# Mutating a minibinder against a bacterial isoleucine patch protein

The starting design was a 94-residue helical minibinder that rested its first and fourth helices against a bacterial carbonic anhydrase/acetyltransferase-like protein of the isoleucine patch superfamily. All structures and binding outcomes here were predicted from models, not measured.

Target sequence: MPMFAFEGKRPSVHPEAWIAPTATLVGDVVVEKGASIWYGVVVRADFGRIVIRQGANVQDNSVLHVNDGVCEVGANATVGHSCIVHDCTVGEQALIGNAATILDKAAVGARTLVAAGATVTPGTEVPSEVVAMGSPAKKFVPLTDSARGWVDHNAAIYQELARRHAEGVEEIAEPDRPE

Starting binder sequence: HFTDEEMKALAEFHLSGTKIMLQIMRNRNDESVKQIIAFVEEVKAELQSLSPEEILERAREILEALEEAYEEIGDPYLEELVKFVKDFIKDFEN

Folding the sequences together gives this model.
Amino acid sequence: MPMFAFEGKRPSVHPEAWIAPTATLVGDVVVEKGASIWYGVVVRADFGRIVIRQGANVQDNSVLHVNDGVCEVGANATVGHSCIVHDCTVGEQALIGNAATILDKAAVGARTLVAAGATVTPGTEVPSEVVAMGSPAKKFVPLTDSARGWVDHNAAIYQELARRHAEGVEEIAEPDRPE
Amino acid sequence: HFTDEEMKALAEFHLSGTKIMLQIMRNRNDESVKQIIAFVEEVKAELQSLSPEEILERAREILEALEEAYEEIGDPYLEELVKFVKDFIKDFEN
């Protein structure tokens, strides 16, 4: 798994975190206990710091970058597939939907669901416990009962799936060939 | 209320989470569970072309299958999924 020091700053990965073999971590990146970084994710901290808090999951092909401060993914938060998380804060247990973009100095409140494909523009403060929608994200409604179900359960689902990947994934030289 | 596109984005969340829970549960190899996974994948593939009423119809079909599987198997993940899909239907009908 490609991990890189940049100008003397190194990734710090807890032994109980899981990093997919194809994820890339560069610079001052902290990955806490029980967190998971999935296939093709890039986490790059040139002049700032990126923290992935305990039990959080950052899913396939997402990109995290920071300017010169701190970019944080809160405990038990989910960053879906192909997201951009750039110089911002994602609250505890927040769910960032697939292909969403969170930009500089934005803050996503705890237990908030950002809908798939939404854009949280720079400086936007999304309240806690809402569904945030749109590009730009301007519609914030209280969590629906169904969204609350996923907010309550998604981290545990991905923690279990990460455990199964950590134990069961292996690199192969050749695929099976169908007849 | 939600627009068609907002409903689709939320439905995509539901379908993805449902599939993963079915795939990681203890009884994931049971034929009834495998059939539900396959149907969820079909609904995901067509989601962008479905009307709101068609999405609710698919949700009701998924719910019925989950309830039948839960009666047979009793897995806690199936119990939670029944709750999640019931809540989805309630959130979007009328």

In helix 1, binder E6 formed a salt bridge with target K139, F13 lay against target L95, G97 and L113, and H14 and M21 met target W150. Further along, I20 and I24 touched target I157. In helix 4, F84 covered target G149, W150 and H153, while D87 and D91 faced target T144 to S146.

Each round mutated the parent sequence, meaning the best design so far, and was compared with it. Residues numbered up to 94 below are the binder's, and higher numbers are the target's.

## 1. D87→G

D87→G ranked worse than the parent sequence. The helix 4 aspartate had rested against target D145 and S146, which glycine hardly reached, and binder I20 and I24 also lost contacts. Lost packing and a more flexible helix probably outweighed any relief of charge repulsion with D145.

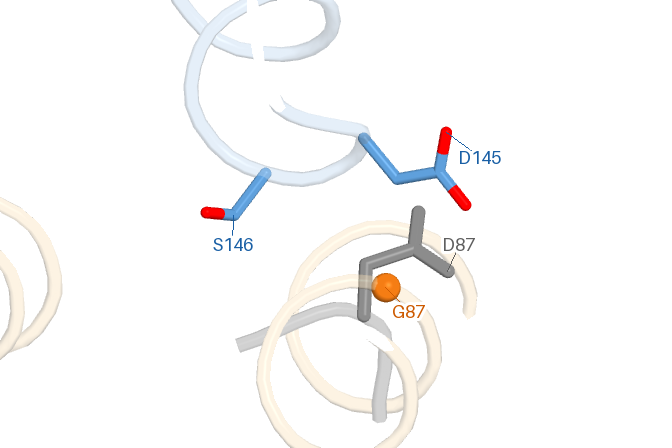
D87→G beside target D145 and S146, with the old side chain gray, the new one orange and target residues blue. Throughout, dashed lines are the polar contacts of just the one model drawn; the text counts only contacts that most of the models share.

## 2. G17→S, F88→Y and D91→N

The predicted effect of G17→S, F88→Y and D91→N was strongly negative. D91 had hydrogen-bonded to target T144 and S146, while G17 and F88 had only grazed the target. The variant could not be placed reliably, leaving the cause unresolved.

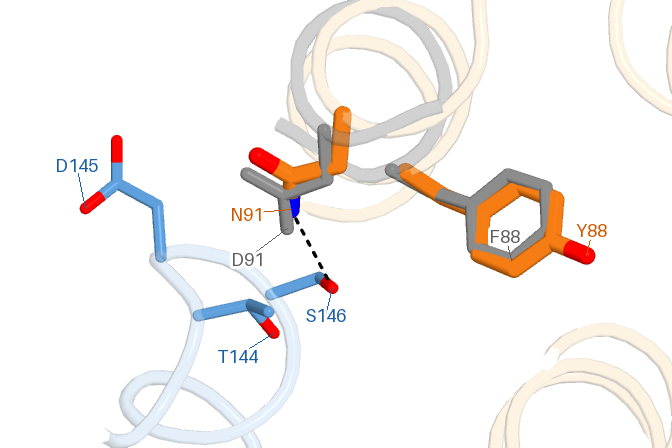
D91→N and F88→Y with target T144, D145 and S146.

## 3. E6→P and E12→K

E6→P with E12→K came out far behind in the prediction. These helix 1 glutamates had supplied the salt bridge to target K139 and a hydrogen bond to target N98, respectively. No dependable pose emerged, but proline cannot form that bridge and may also have distorted the helix.

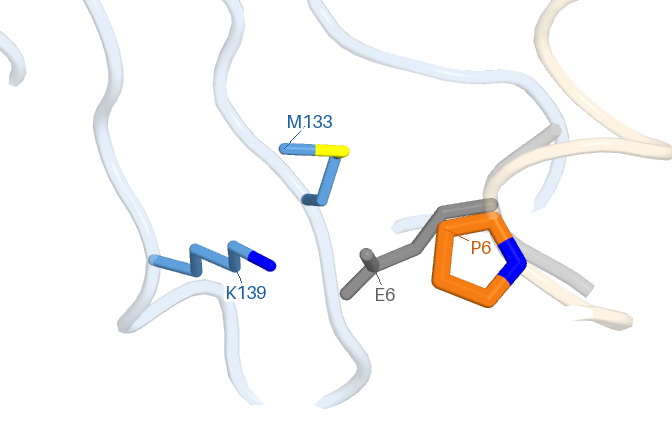
E6→P laid onto the earlier design's pose, near target M133 and K139.

## 4. E6→R and E12→R

Together, E6→R and E12→R were expected to hurt greatly. The binder's placement was again uncertain. Arginine at position 6 would replace attraction to target K139 with repulsion, a plausible cause, although the two charge reversals were not separated.

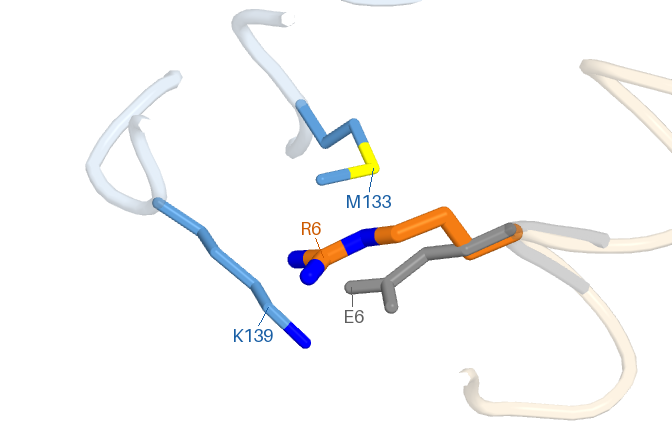
E6→R superimposed on the earlier design's pose, with target M133 and K139.

## 5. I20→L and D87→S

I20→L with D87→S ranked about level with the parent sequence and was not kept. Leucine retained target I157 and Y158 and also reached L161. Serine preserved the packing on target D145 and S146 without the like charge. These apparent gains brought no net predicted benefit.

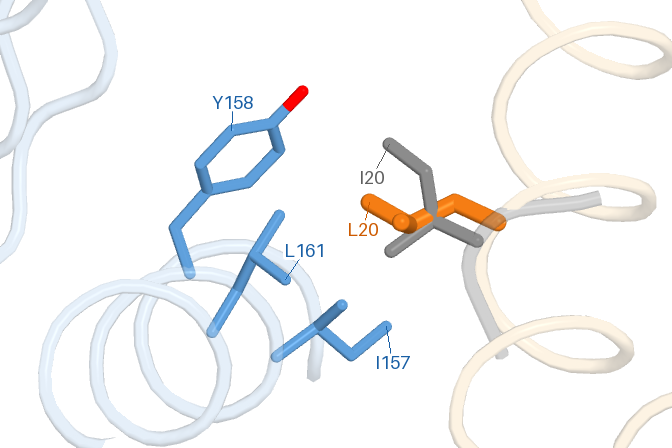
I20→L among target I157, Y158 and L161.

## 6. F13→Q, L81→Y and F88→S

F13→Q, L81→Y and F88→S were jointly predicted to be very harmful. Glutamine left target L95 and L113 for A115 and A116, hydrogen-bonding to the latter's backbone, and binder F2 lost target V141. A polar bond was probably poor compensation for the ring's hydrophobic packing. Positions 81 and 88 had little target contact, though their mutations may have disturbed the binder's own fold.

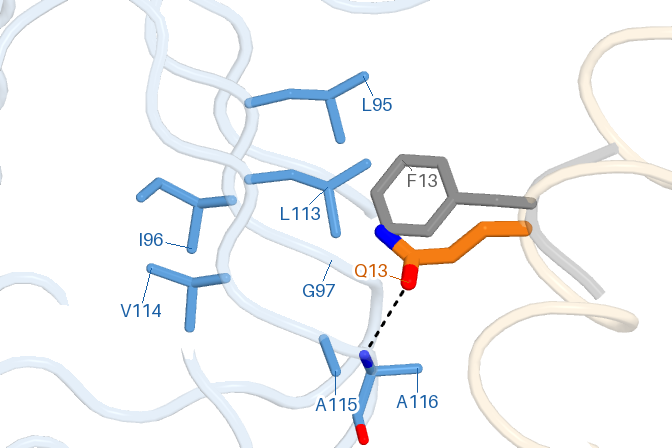
F13→Q with target residues including L95, G97, L113, A115 and A116.

## 7. A9→S, T18→I and R28→M

The predicted effect of A9→S, T18→I and R28→M was roughly neutral, so the parent sequence stood. In helix 1, S9 only brushed target A115 and A116, while I18 settled against target W150. The loop mutation removed a positive charge near target R164 but made no lasting contact.

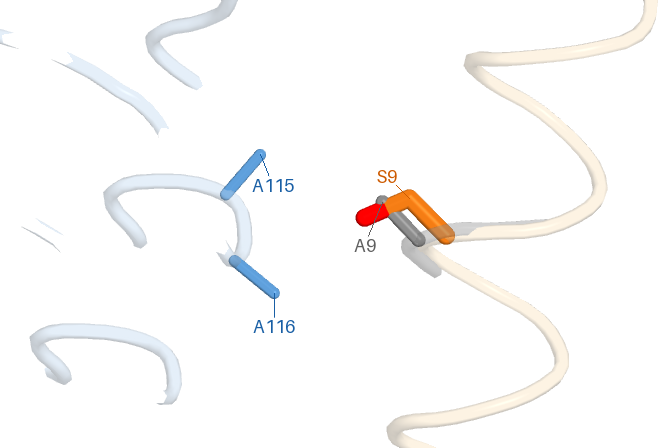
A9→S next to target A115 and A116.

## 8. F2→Q, F88→Y and D91→Q

Combining F2→Q, F88→Y and D91→Q gave a design that ranked far worse. F2, in the N-terminal loop, had nestled against target M133, V141 and T144, adjoining the hydrogen bonds of D91. Changing both may have loosened this region, but no trustworthy pose was available to confirm it.

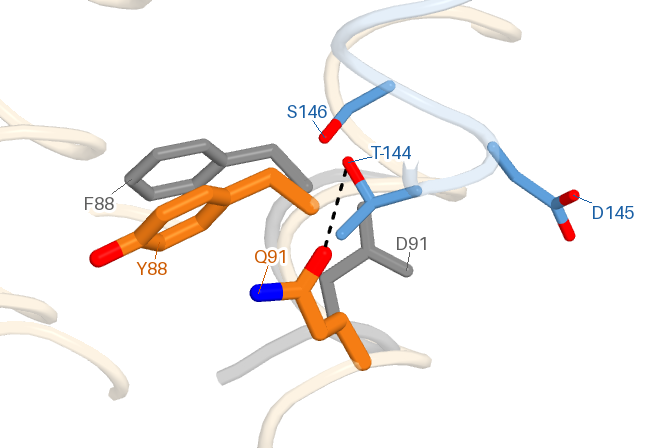
D91→Q and F88→Y alongside target T144, D145 and S146.

## 9. F84→I

F84→I ranked better and entered the parent sequence. Isoleucine kept the helix 4 contacts with target G149 and W150 but gave up H153, which binder E80 now met. The smaller hydrophobic side chain may have let the binder and target helices fit together more comfortably.

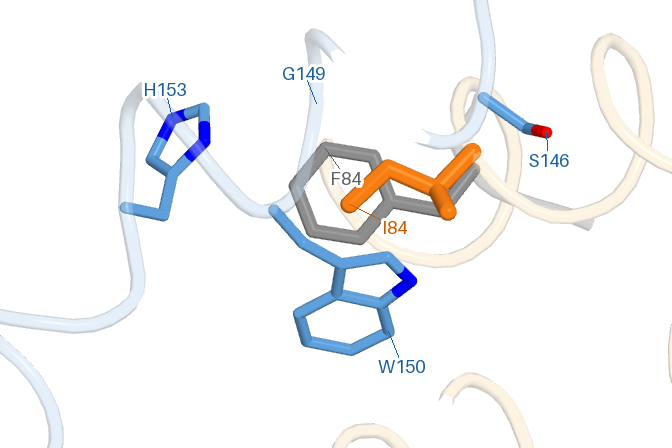
F84→I with target S146, G149, W150 and H153.

## 10. A9→I, T18→I and I24→L

A9→I, T18→I and I24→L came out far ahead in the prediction, and all were carried forward. I9 reached target A116, where alanine had made no steady contact, and I18 packed against target W150. L24 kept target I157 and E160 and exchanged a backbone hydrogen bond to R164 for packing. Binder D91 lost its hydrogen bond to target T144.

Broader hydrophobic coverage along helix 1 was the likely explanation. No mutation could be credited individually, and T18→I had also been part of the neutral set in round 7.

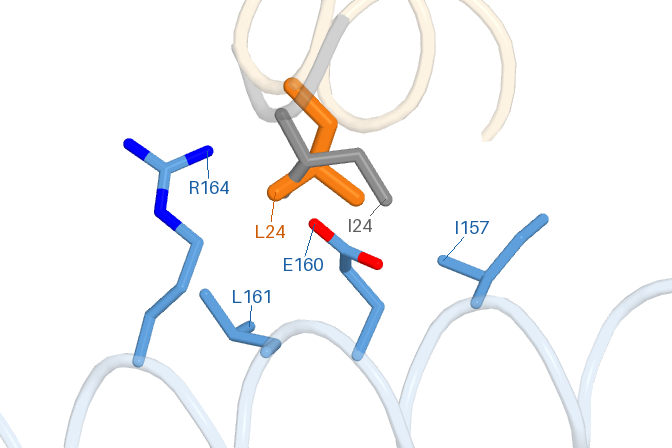
I24→L beside target I157, E160, L161 and R164.

## 11. E6→N and E80→D

E6→N plus E80→D had a strongly negative predicted effect. Asparagine still touched target M133, but the salt bridge to K139 disappeared, as did the backbone hydrogen bond from binder H1 to that lysine. The shorter D80 lost its hydrogen bond and packing with target H153. New contacts from binder E5 and I9 apparently could not make up for such losses.

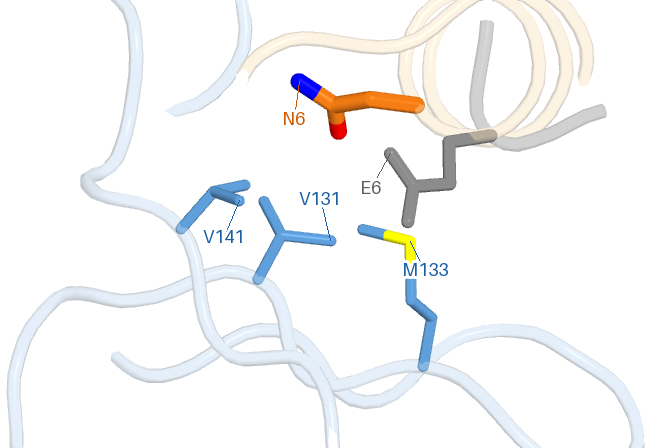
E6→N near target V131, M133 and V141, with the old binder laid onto the new pose.

## 12. I36→V

I36→V was predicted to be harmless but offered no clear gain and was not retained. Neither side chain at this helix 2 position made steady target contact, which probably explained the indifference. Elsewhere, binder L24 gained a backbone hydrogen bond to target R164.

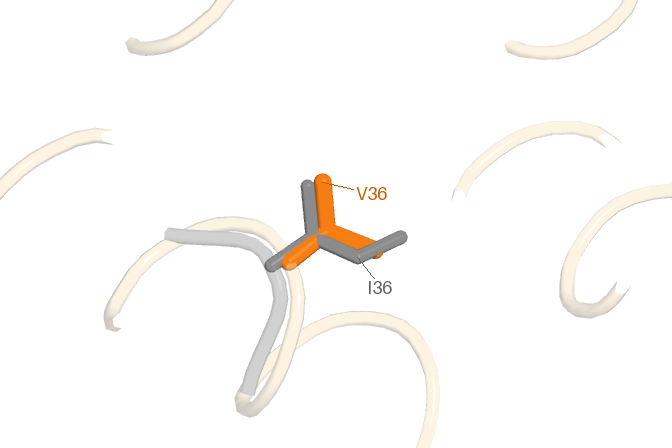
I36→V, with no target residue close enough to be drawn.

## 13. D87→A

D87→A came out about even in the prediction, leaving the parent sequence unchanged. Alanine maintained the packing against target D145 and S146. As with serine earlier, this suggested that a small side chain sufficed and that the charge mattered little.

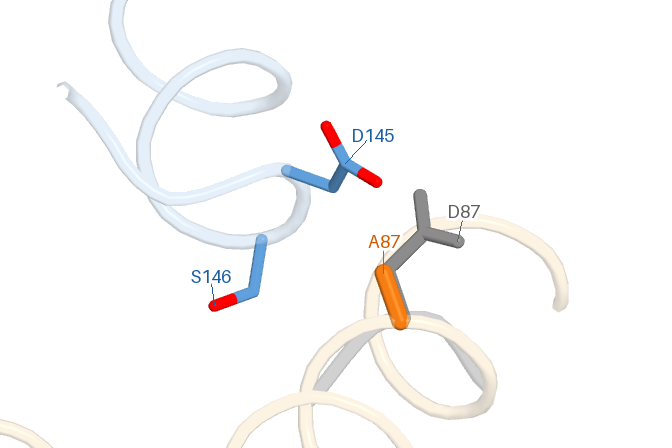
D87→A opposite target D145 and S146.

## 14. S32→K and D87→G

S32→K with D87→G was expected to hurt. Position 32, in helix 2, had no stable target contact before or after. Glycine again lost most contact with target D145 and S146, although binder I84 and D91 gained interactions nearby. Given round 1, glycine was the likelier cause.

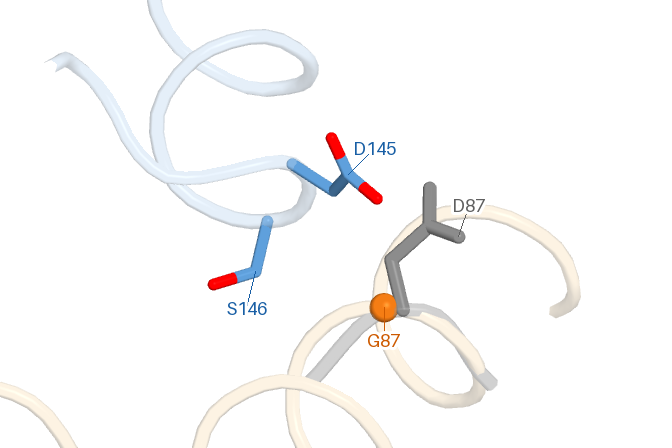
D87→G next to target D145 and S146.

## 15. Q23→R

With Q23→R the ranking stayed about the same, and the mutation was not adopted. Both side chains at this helix 1 position merely skimmed target R164, so the added positive charge was probably too peripheral to matter.

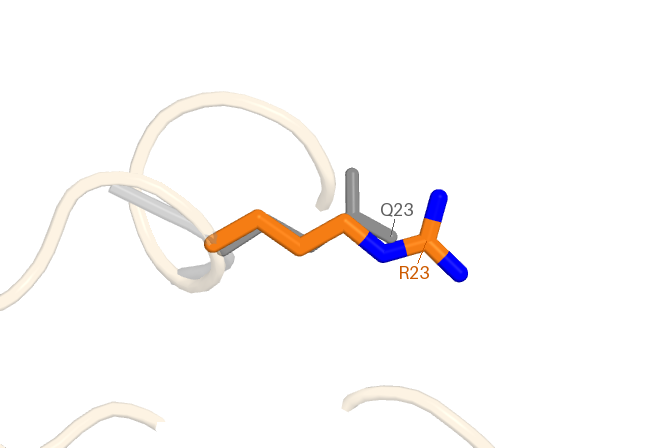
Q23→R, with no target residue near enough to appear.

## 16. G17→W, L24→Y and I84→T

The design carrying G17→W, L24→Y and I84→T ranked far worse. W17 lay against target W150, but binder positions 18, 21, 81 and 84 all lost their packing on that ring. Y24 kept only target E160, and T84 shifted to target S146. The bulky new tryptophan may have crowded out its neighbors, though the other mutations could also have contributed.

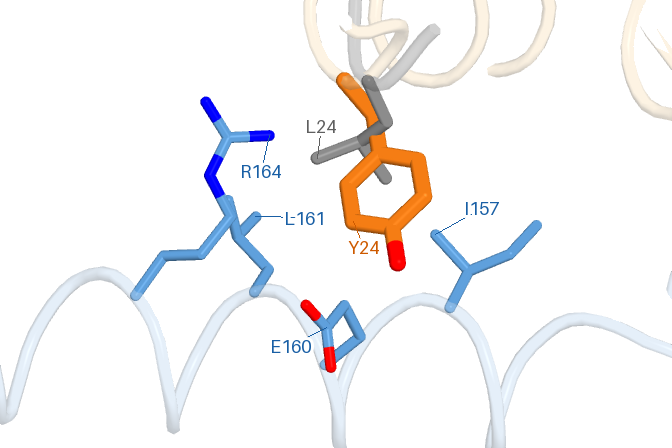
L24→Y with target I157, E160, L161 and R164.

## 17. I20→L and E80→I

I20→L and E80→I together were predicted to be helpful and joined the parent sequence. I20 had by now only marginal contact with target I157 and Y158, whereas leucine packed against both and against L161. I80 stayed on target H153 without the glutamate's hydrogen bond, and binder L24 gained a backbone hydrogen bond to target R164.

A better hydrophobic fit was a reasonable inference. Since I20→L had been neutral alongside D87→S, the gain may have depended on E80→I or on the mutations adopted in between.

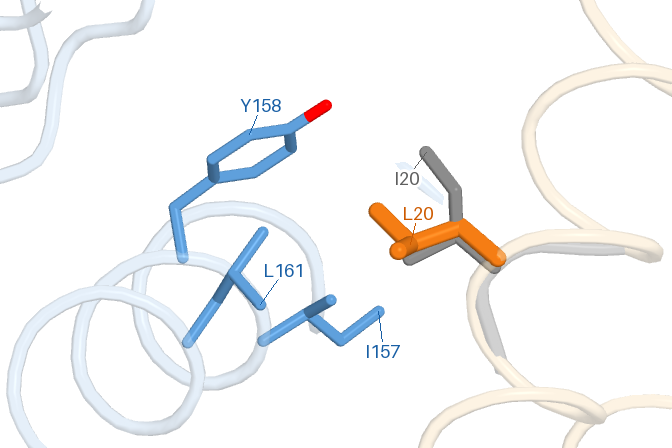
I20→L facing target I157, Y158 and L161.

## 18. E6→K and L24→N

In the prediction, E6→K with L24→N came out far behind. K6 put a like charge beside target K139 in place of the salt bridge, and binder H1 lost its backbone hydrogen bond there. N24 kept its backbone hydrogen bond to target R164 but no longer packed against it, and binder L20 lost target L161. Repulsion at one end of helix 1 and thinner packing at the other may both have mattered.

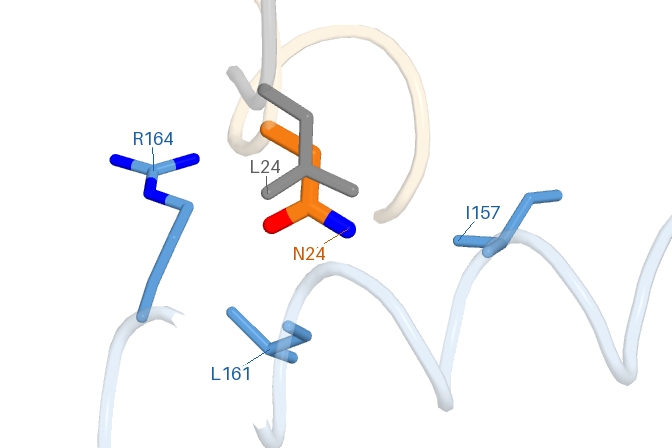
L24→N near target I157, L161 and R164.

## The final design

The best design was that of round 17, carrying A9→I, T18→I, I20→L, I24→L, E80→I and F84→I. It ranked far better than the start, and its interface was predicted with confidence.

Final binder sequence: HFTDEEMKILAEFHLSGIKLMLQLMRNRNDESVKQIIAFVEEVKAELQSLSPEEILERAREILEALEEAYEEIGDPYLEILVKIVKDFIKDFEN

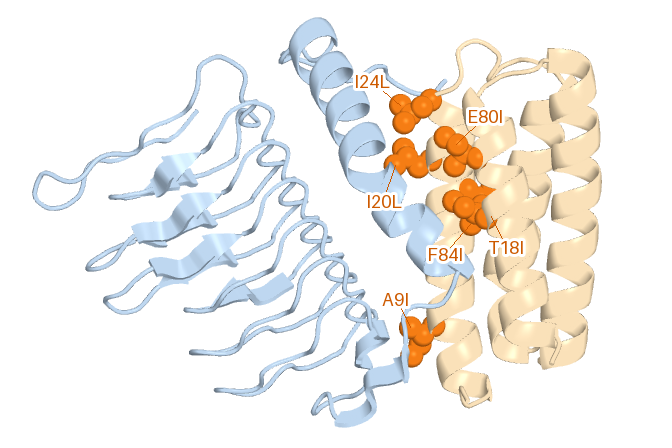
The whole final complex, with the target pale blue, the binder pale orange and side chains that differ from the start as orange spheres.

## What this target wants from a binder

The predictions favored a hydrophobic collar around target W150, formed by binder F13, H14, I18, M21, L81 and I84. Isoleucine over phenylalanine at position 84 was the only improvement isolated to one mutation. In combinations, they also favored leucines at 20 and 24 along the target helix from I157 to R164, isoleucine at 80 against target H153, and isoleucine at 9, although its contact with target A116 was not evident in the final model.

Around this core, the favored designs kept an aromatic F2 against target M133 and V141, a negatively charged E6 paired with target K139, and D91 hydrogen-bonded around target S146. Every variant that replaced F2, E6, F13 or D91 ranked far worse, though always with other mutations present.

The predictions argued against glycine at binder position 87, where alanine or serine was tolerated. Less directly, they disfavored replacing G17 or F88 and placing tyrosine or asparagine at 24. Overall, they favored medium-sized aliphatic side chains along both contacting helices, with the salt bridge to target K139 left intact.